# A minibinder against 3-oxoacyl-[acyl-carrier-protein] reductase

The starting design is a 74-residue minibinder that lays its first strand alongside a strand of the target and rests a helix on the neighboring surface. The target is 3-oxoacyl-[acyl-carrier-protein] reductase from a Deltaproteobacteria bacterium.

Target sequence: MIARSKDGEIKKMSLANWQAVIDVNLTGSFLCGREFFVKLLEQKKPGVCINISSLSRSGNMGQSNYTATKAGVAEMTVTWAKEMARHGIRVAAIAPGYINTEMTSAIREDVKQKIIDQIPLKRMGEPNEISHSVFYILENDYFTGRVIECDGGFRI

Starting design: MNAFQIGIIEEDGEIYIKATKNGKSILFKITDNVKPYKLDDKGEIVERIEEKFKNKKEALREMLKKAIEFLLSA

The two are predicted to dock like this:
């Protein structure tokens, strides 16, 4: 809902719409992650932090703001993993593609089909396919500082 | 807190899951005897999840599914 109202090609993207997305997605991720880590470090407890990035981290038309934040989240994951590893805290990320949700079900059918045509698996993913990636990260104690791209093979 | 993030910790055989989206959170706890609960912001139980699970892993799978559904919702 809100995300599409703030998209736009670079020539039309206002500073206000740029800043709104930065504040929510990038700064918000920083604040949430910092709160999680500070609490665990104070309590000397292990844990796992999983950031949600996006396939848009690699660039997409009309998404200067989202791309910047989601690329930033993906790379902050690496920095946090390096800092937290000696404390028993793993940090990873998932970059989902197009997932069937109430929001994506509202996409106009011709637009949705064009999106699906760009997906090698020729379908959108399901929420449980993303949560499966989270479960994988939890089961794999060696997995830290990396991003799982779970997008059906989506092409630019 | 305005992030799309999941934090997971394990404490005394209990698993805690917090999924945060745009300042809103959903919190789950799975007890050592495999009973999942939804928690409020203070960590108090507000709902017992009545589904029965074979083990902690299956309960965790379902709670992670609910967490992701929360994160991906409008």
């Amino acid at each position: 809902m809100i995300a599409r109202s703030k998209d736009g090609e670079i020539k039309k993207m206002s500073l206000a719409n740029w800043q709104a997305v930065i504040d929510v997605n990038l700064t918000g991720s920083f604040l949430c992650g910092r709160e999680f880590f500070v609490k665990l470090l104070e309590q000397k407890k292990p844990g796992v932090c999983i950031n949600i990035s996006s396939l848009s981290r690699s660039g997409n038309m009309g998404q200067s703001n989202y791309t910047a934040t989601k690329a930033g989240v993906a790379e902050m994951t690496v920095t946090w993993a390096k800092e937290m590893a000696r404390h028993g805290i793993r940090v990873a990320a998932i970059a989902p593609g197009y997932i069937n949700t109430e929001m994506t079900s509202a996409i106009r059918e011709d637009v949705k089909q064009k999106i699906i045509d760009q997906i090698p698996l020729k379908r959108m993913g399901e929420p449980n396919e993303i949560s499966h990636s989270v479960f994988y990260i939890l089961e794999n104690d060696y997995f830290t500082g990396r991003v799982i791209e779970c997008d059906g093979g989506f092409r630019i | 807190m305005n992030a799309f993030q999941i934090g997971i910790i394990e404490e005394d055989g209990e698993i805690y899951i917090k999924a945060t989206k745009n300042g809103k959170s959903i919190l789950f706890k799975i007890t050592d005897n495999v009973k999942p609960y939804k928690l409020d912001d203070k960590g108090e139980i507000v709902e017992r999840i009545e589904e029965k699970f074979k083990n902690k892993k299956e309960a965790l799978r379902e709670m992670l599914k609910k967490a992701i559904e929360f994160l991906l919702s409008a």

Binder residues F4, I6 and I8 form backbone hydrogen bonds with the target's I52, I50 and V48. The binder's helix runs along the target's surface from E139 to P127.

All structures and outcomes here are computed, not measured. Each step makes one edit to the running best and is compared with it.

## The N-terminal loop and the helix

Step 1. Does A3V strengthen or weaken the complex?

Prediction: It weakens it. In the binder's N-terminal loop, alanine touches the target's G28, and valine adds S29 and C32. Meanwhile, binder A74 loses the target's M103. The added contacts bring no benefit, perhaps because a branched side chain fits poorly so close to the target's helix.

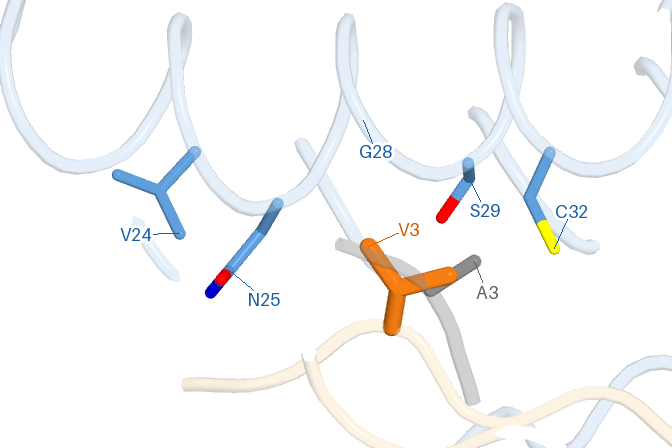
A3V near the target's G28, S29 and C32, with the old side chain gray, the new one orange and target residues blue. The close-ups each come from a single predicted structure, whose polar contacts are dashed; only those that persist from model to model count as bonds in the text.

Step 2. Does R61V make the binder bind better?

Prediction: No, it binds far worse. Both residues touch the target's F135 from the binder's helix, but valine is shorter, uncharged and less suited to helices, any of which could matter. Binder K18 also ends up near the target's K39, a potentially repulsive pairing.

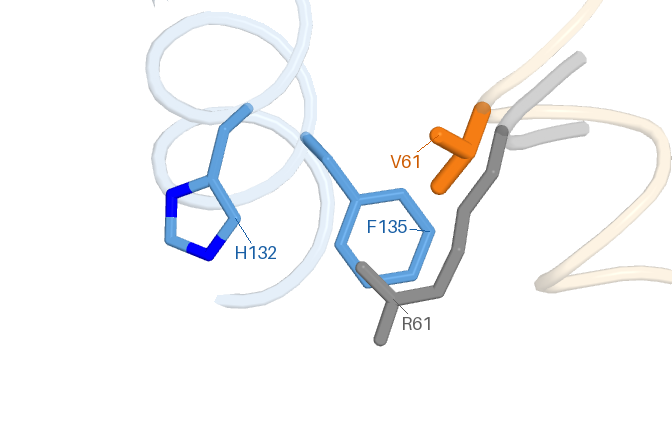
R61V with the target's H132 and F135.

Step 3. Is K57Y bad news for binding?

Prediction: Yes, binding suffers. This helix lysine lies against the target's F135 and forms a salt bridge with E139. Tyrosine keeps the F135 contact but has no positive charge, and the lost bridge is the likely cost. Elsewhere, binder A3 gains the target's N25, and A74 loses M103.

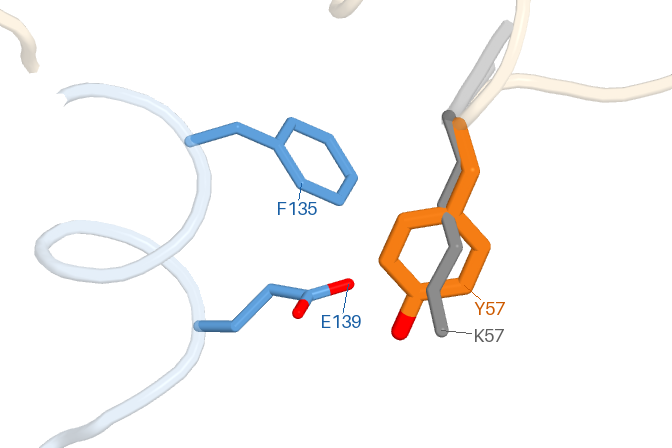
K57Y with the target's F135 and E139.

Step 4. Does K57R make this a weaker binder?

Prediction: Not weaker, just about equivalent. Arginine preserves both the contact with the target's F135 and the bridge to E139, supporting the idea that positive charge matters here. The running best keeps lysine.

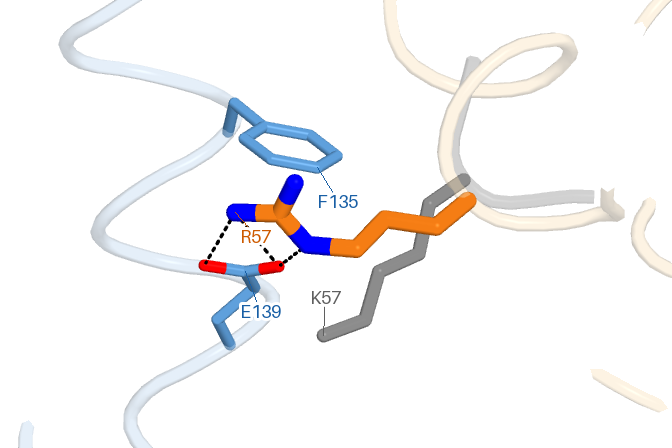
K57R with the target's F135 and E139.

Step 5. In which direction does L60M shift affinity?

Prediction: Neither; affinity is likely about unchanged. Leucine in the binder's helix meets the target's F135 and L138, while methionine meets only F135. The L138 contact seems dispensable, possibly because binder I8 and L64 also cover that residue.

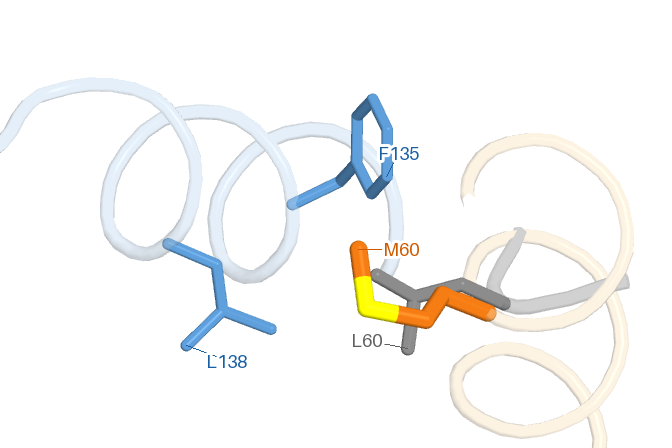
L60M with the target's F135 and L138.

## The paired strand and its surroundings

Step 6. With I8F, should we expect the binder to improve?

Prediction: No, expect no meaningful change. This strand position keeps its backbone hydrogen bond to the target's V48 and its contact with L138. The ring also leans on V48, so there appears to be room for it, though no reward.

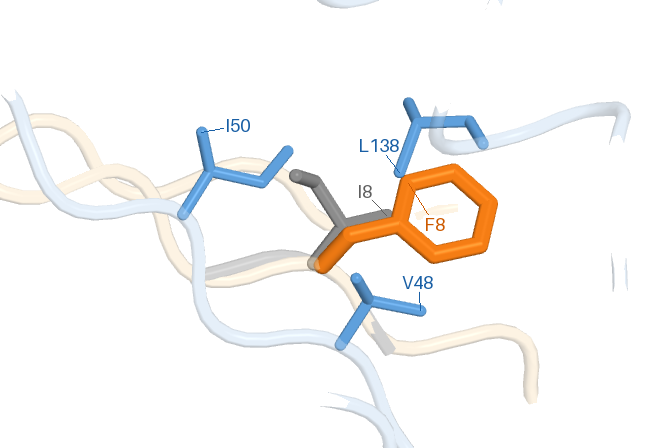
I8F with the target's V48, I50 and L138.

Step 7. Does Q5K strengthen or weaken the complex?

Prediction: It weakens it greatly. From the binder's strand, glutamine nestles against the target's C32 and C49 and hydrogen-bonds to N51 and the G33 backbone. Lysine touches C32, G33 and C49 but makes neither bond, probably leaving a charge poorly satisfied in an enclosed site. Binder I9 also loses the target's F36, and A74 loses M103.

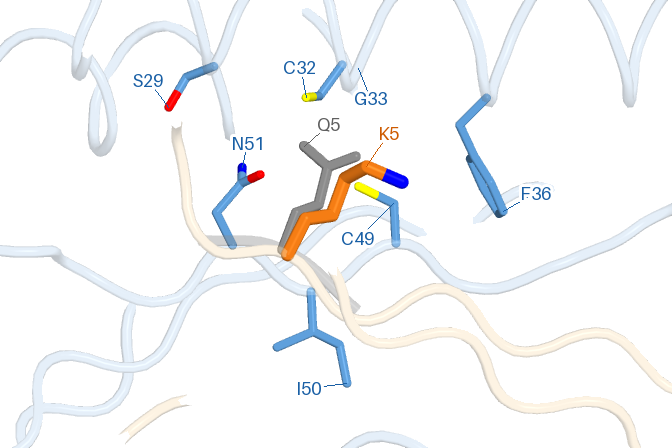
Q5K with the target's C32, G33, C49 and N51.

Step 8. Does Q5I make the binder bind better?

Prediction: No, it binds worse. Isoleucine retains contact with the target's C32 and C49 but cannot make glutamine's side-chain hydrogen bonds. Both replacements lose those bonds, suggesting that the amide matters. Isoleucine may cost less than lysine because it brings no charge.

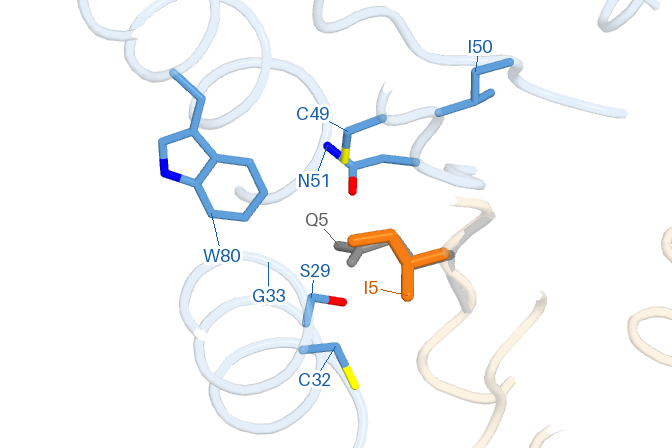
Q5I with the target's C32, G33, C49 and N51.

Step 9. Is I8L bad news for binding?

Prediction: Yes, binding suffers. Leucine keeps the backbone bond to the target's V48 and the contact with L138, while distant binder A74 loses M103. The local contacts do not explain the decline. Isoleucine and phenylalanine generally suit strands better than leucine does, which may contribute.

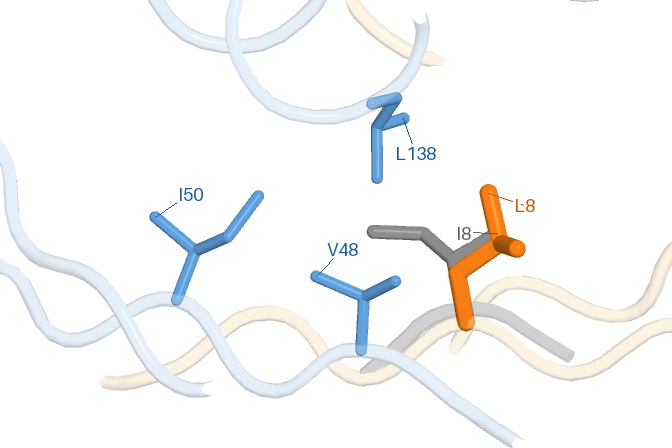
I8L with the target's V48, I50 and L138.

Step 10. Does A3L make this a weaker binder?

Prediction: Yes, a weaker binder. The loop keeps the target's G28, reaches S29 and gains a backbone hydrogen bond to N25, while binder A74 again loses M103. Valine and leucine both add contacts yet fare worse, so a small residue seems preferable here.

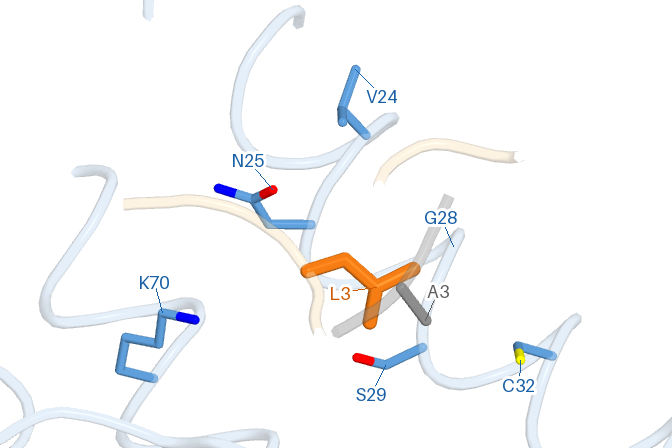
A3L with the target's N25, G28 and S29.

Step 11. In which direction does L60I shift affinity?

Prediction: Neither; affinity likely holds steady. Like methionine, isoleucine keeps the target's F135 and gives up L138. Binder L64 loses L138 too, and A74 loses M103. This helix position appears to accept several hydrophobic shapes.

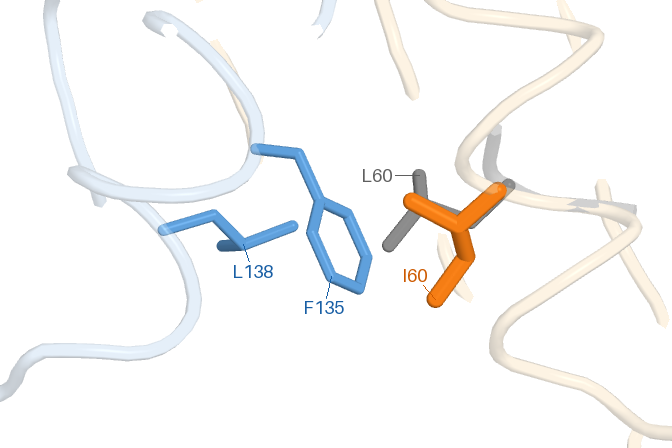
L60I with the target's F135 and L138.

Step 12. With F4L, should we expect the binder to improve?

Prediction: Yes, improvement is expected. At the start of the strand, both residues form a backbone hydrogen bond with the target's I52 and rest against it. The smaller leucine may fit more comfortably, but the contacts do not explain the gain. Binder L72 loses the target's T101 and A74 loses M103, so losing M103 does not reliably signal a decline. F4L enters the running best.

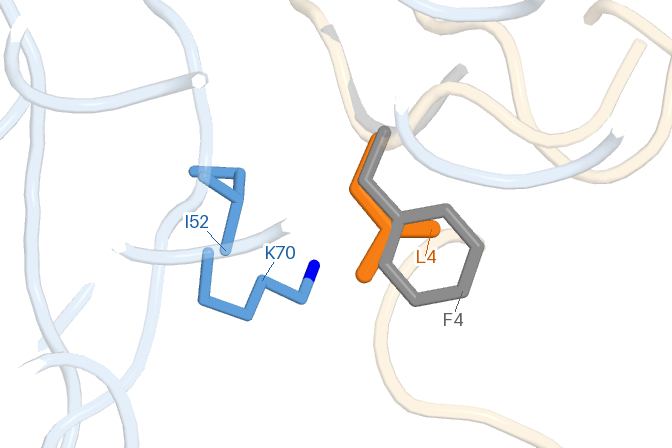
F4L with the target's I52 and K70.

Step 13. Does E11R strengthen or weaken the complex?

Prediction: It does neither. At the strand's far end, glutamate touches the target's K45 and forms a salt bridge with it, whereas arginine only grazes Q43. This bridge seems to contribute little, perhaps because water competes for charges at the rim.

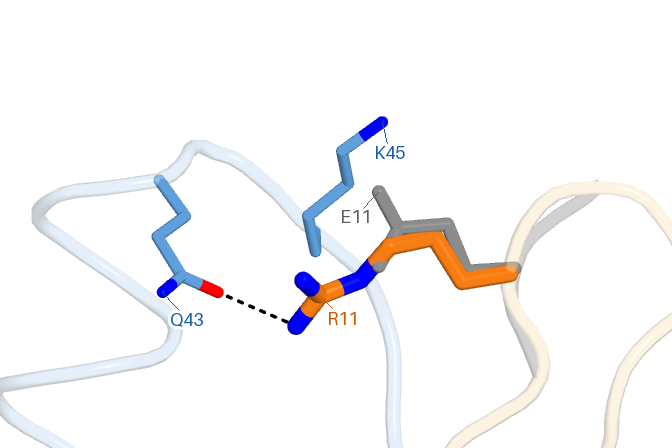
E11R with the target's Q43 and K45.

Step 14. Does G7F make the binder bind better?

Prediction: Yes, binding goes up. In mid-strand, glycine has only glancing contact with the target's F36 and V48. Phenylalanine settles against C32, G33, F36 and C49, plausibly filling a hydrophobic hollow that glycine leaves empty.

Binder Q5 adjusts, giving up the target's C32, C49 and G33 but keeping its N51 bond and gaining one to the S29 backbone. Binder M1 and A3 also reach the target's V24. G7F joins F4L in the running best.

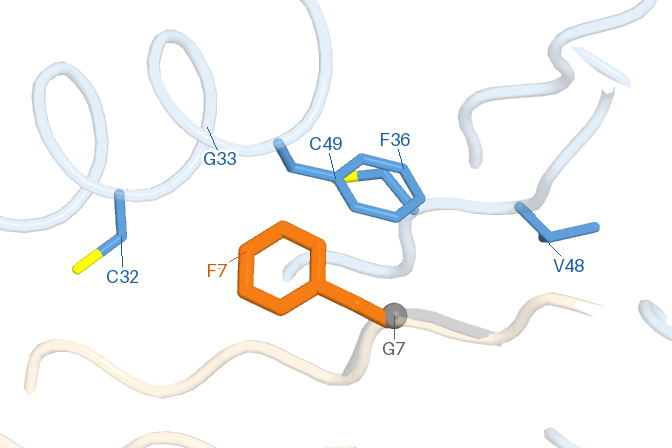
G7F with the target's C32, G33, F36, V48 and C49.

## The helix's charged residues

Step 15. On this running best, is K57R bad news for binding?

Prediction: No, it is neutral news. Arginine again maintains the contact with the target's F135 and the bridge to E139. Binder A3 slips away from the target's V24 without evident cost.

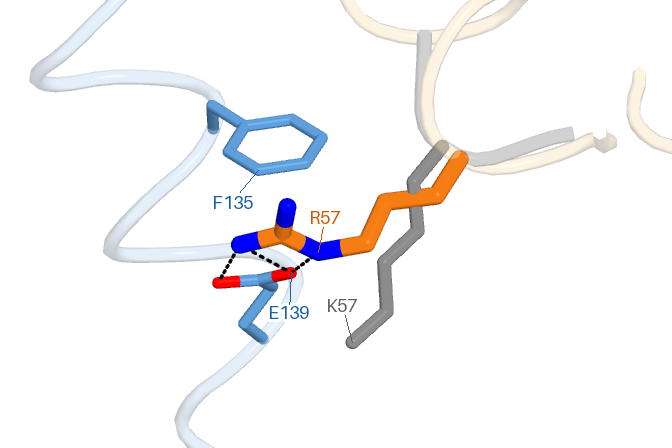
K57R with the target's F135 and E139.

Step 16. Does R61K make this a weaker binder?

Prediction: Not weaker, just comparable. Lysine lies against the target's F135 as arginine does. Set beside R61V, this suggests a preference for a long, positive, helix-friendly residue, though it does not separate those properties.

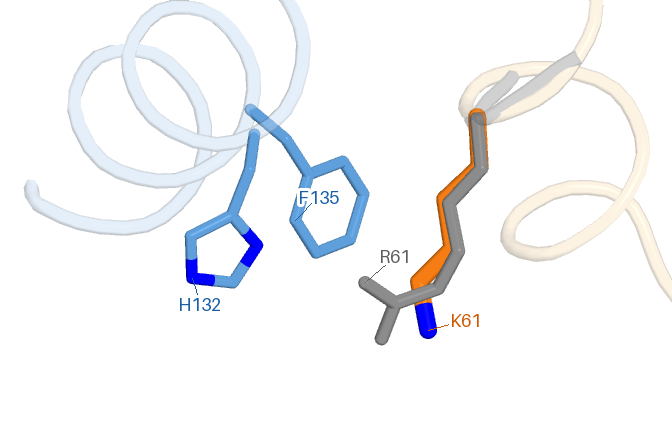
R61K with the target's H132 and F135.

## The N-terminal tip

Step 17. In which direction does N2H shift affinity?

Prediction: Neither; affinity likely stays similar. This loop residue hydrogen-bonds to the target's N25 and K70 through its backbone, which histidine does equally well. Binder M1 and A3 both lose the target's V24, with little apparent effect.

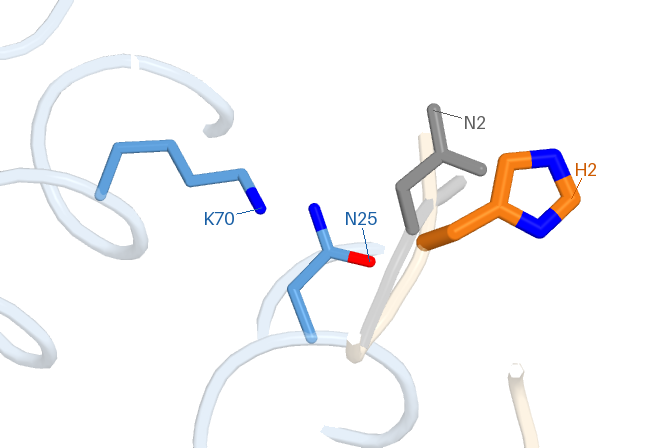
N2H with the target's N25 and K70.

Step 18. With M1Q, should we expect the binder to improve?

Prediction: No, expect about the same binding. Methionine rests against the target's K6, A20, V21 and V24, while the more polar glutamine merely brushes the target's A3, N25 and Y66. The binder's own A3 loses V24. Chain ends are often mobile, which may be why these contacts count for little.

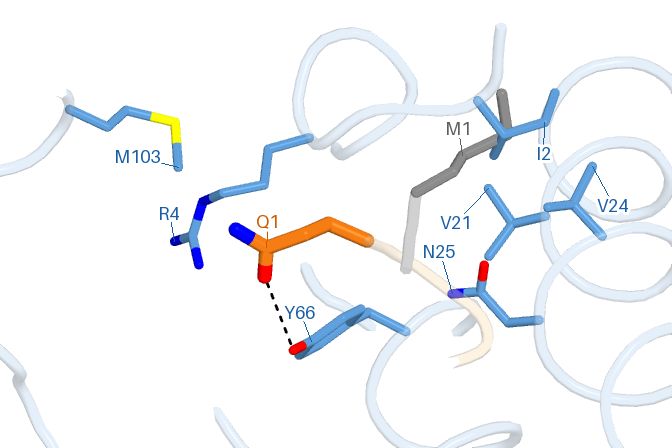
M1Q with the target's V21, V24, N25 and Y66.

Step 19. Does N2G strengthen or weaken the complex?

Prediction: It does neither. Glycine keeps the backbone bond to the target's K70 but loses the one to N25. Binder M1 and A3 leave the target's V24, and A3 picks up G28 and S29. The tip seems able to rearrange at little cost.

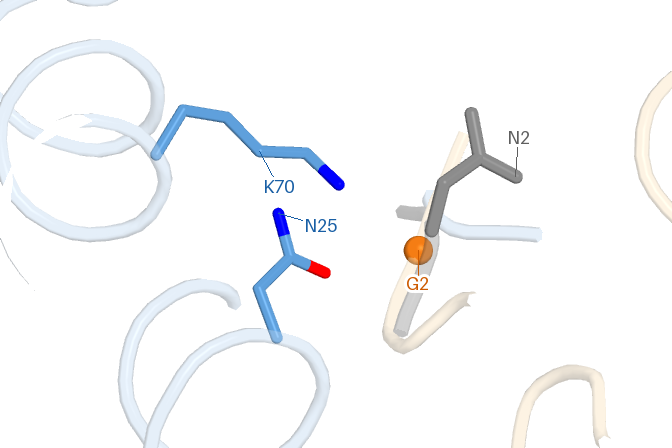
N2G with the target's N25 and K70.

## The whole interface

The best design carries F4L and G7F. It is predicted to bind far better than the start, and its modelled interface is a confident one.

Final design: MNALQIFIIEEDGEIYIKATKNGKSILFKITDNVKPYKLDDKGEIVERIEEKFKNKKEALREMLKKAIEFLLSA

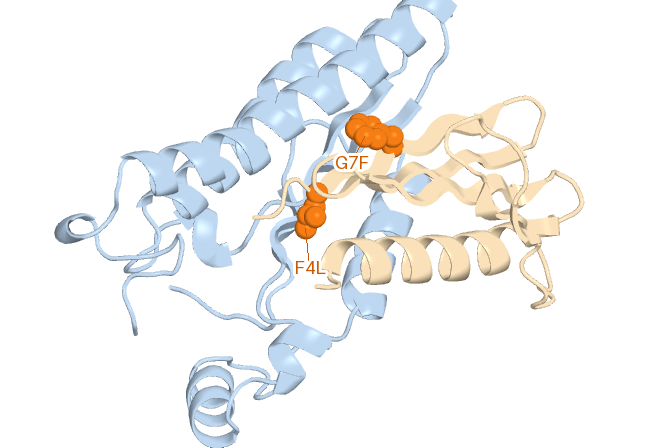
The final complex, with the target pale blue, the binder pale orange and the side chains changed from the start as orange spheres.

The predictions favor a binder strand paired with the target's V48, I50 and I52. Along it, they favor leucine over phenylalanine at position 4, a hydrogen-bonding glutamine at 5, and isoleucine or phenylalanine at 8. At 7, they favor phenylalanine filling the space among the target's C32, G33, F36 and C49.

On the binder's helix, they favor lysine or arginine at 57, facing the target's E139, and at 61, against F135. Position 60 accepts leucine, methionine or isoleucine. Binder I6, L64, I68 and L72 supply further hydrophobic contact but are untested, while positions 1, 2 and 11 tolerate the edits tried.

The predictions argue against valine or leucine at binder position 3, lysine or isoleucine at 5, leucine at 8, tyrosine at 57 and valine at 61. The largest expected penalties come from lysine at 5 and valine at 61.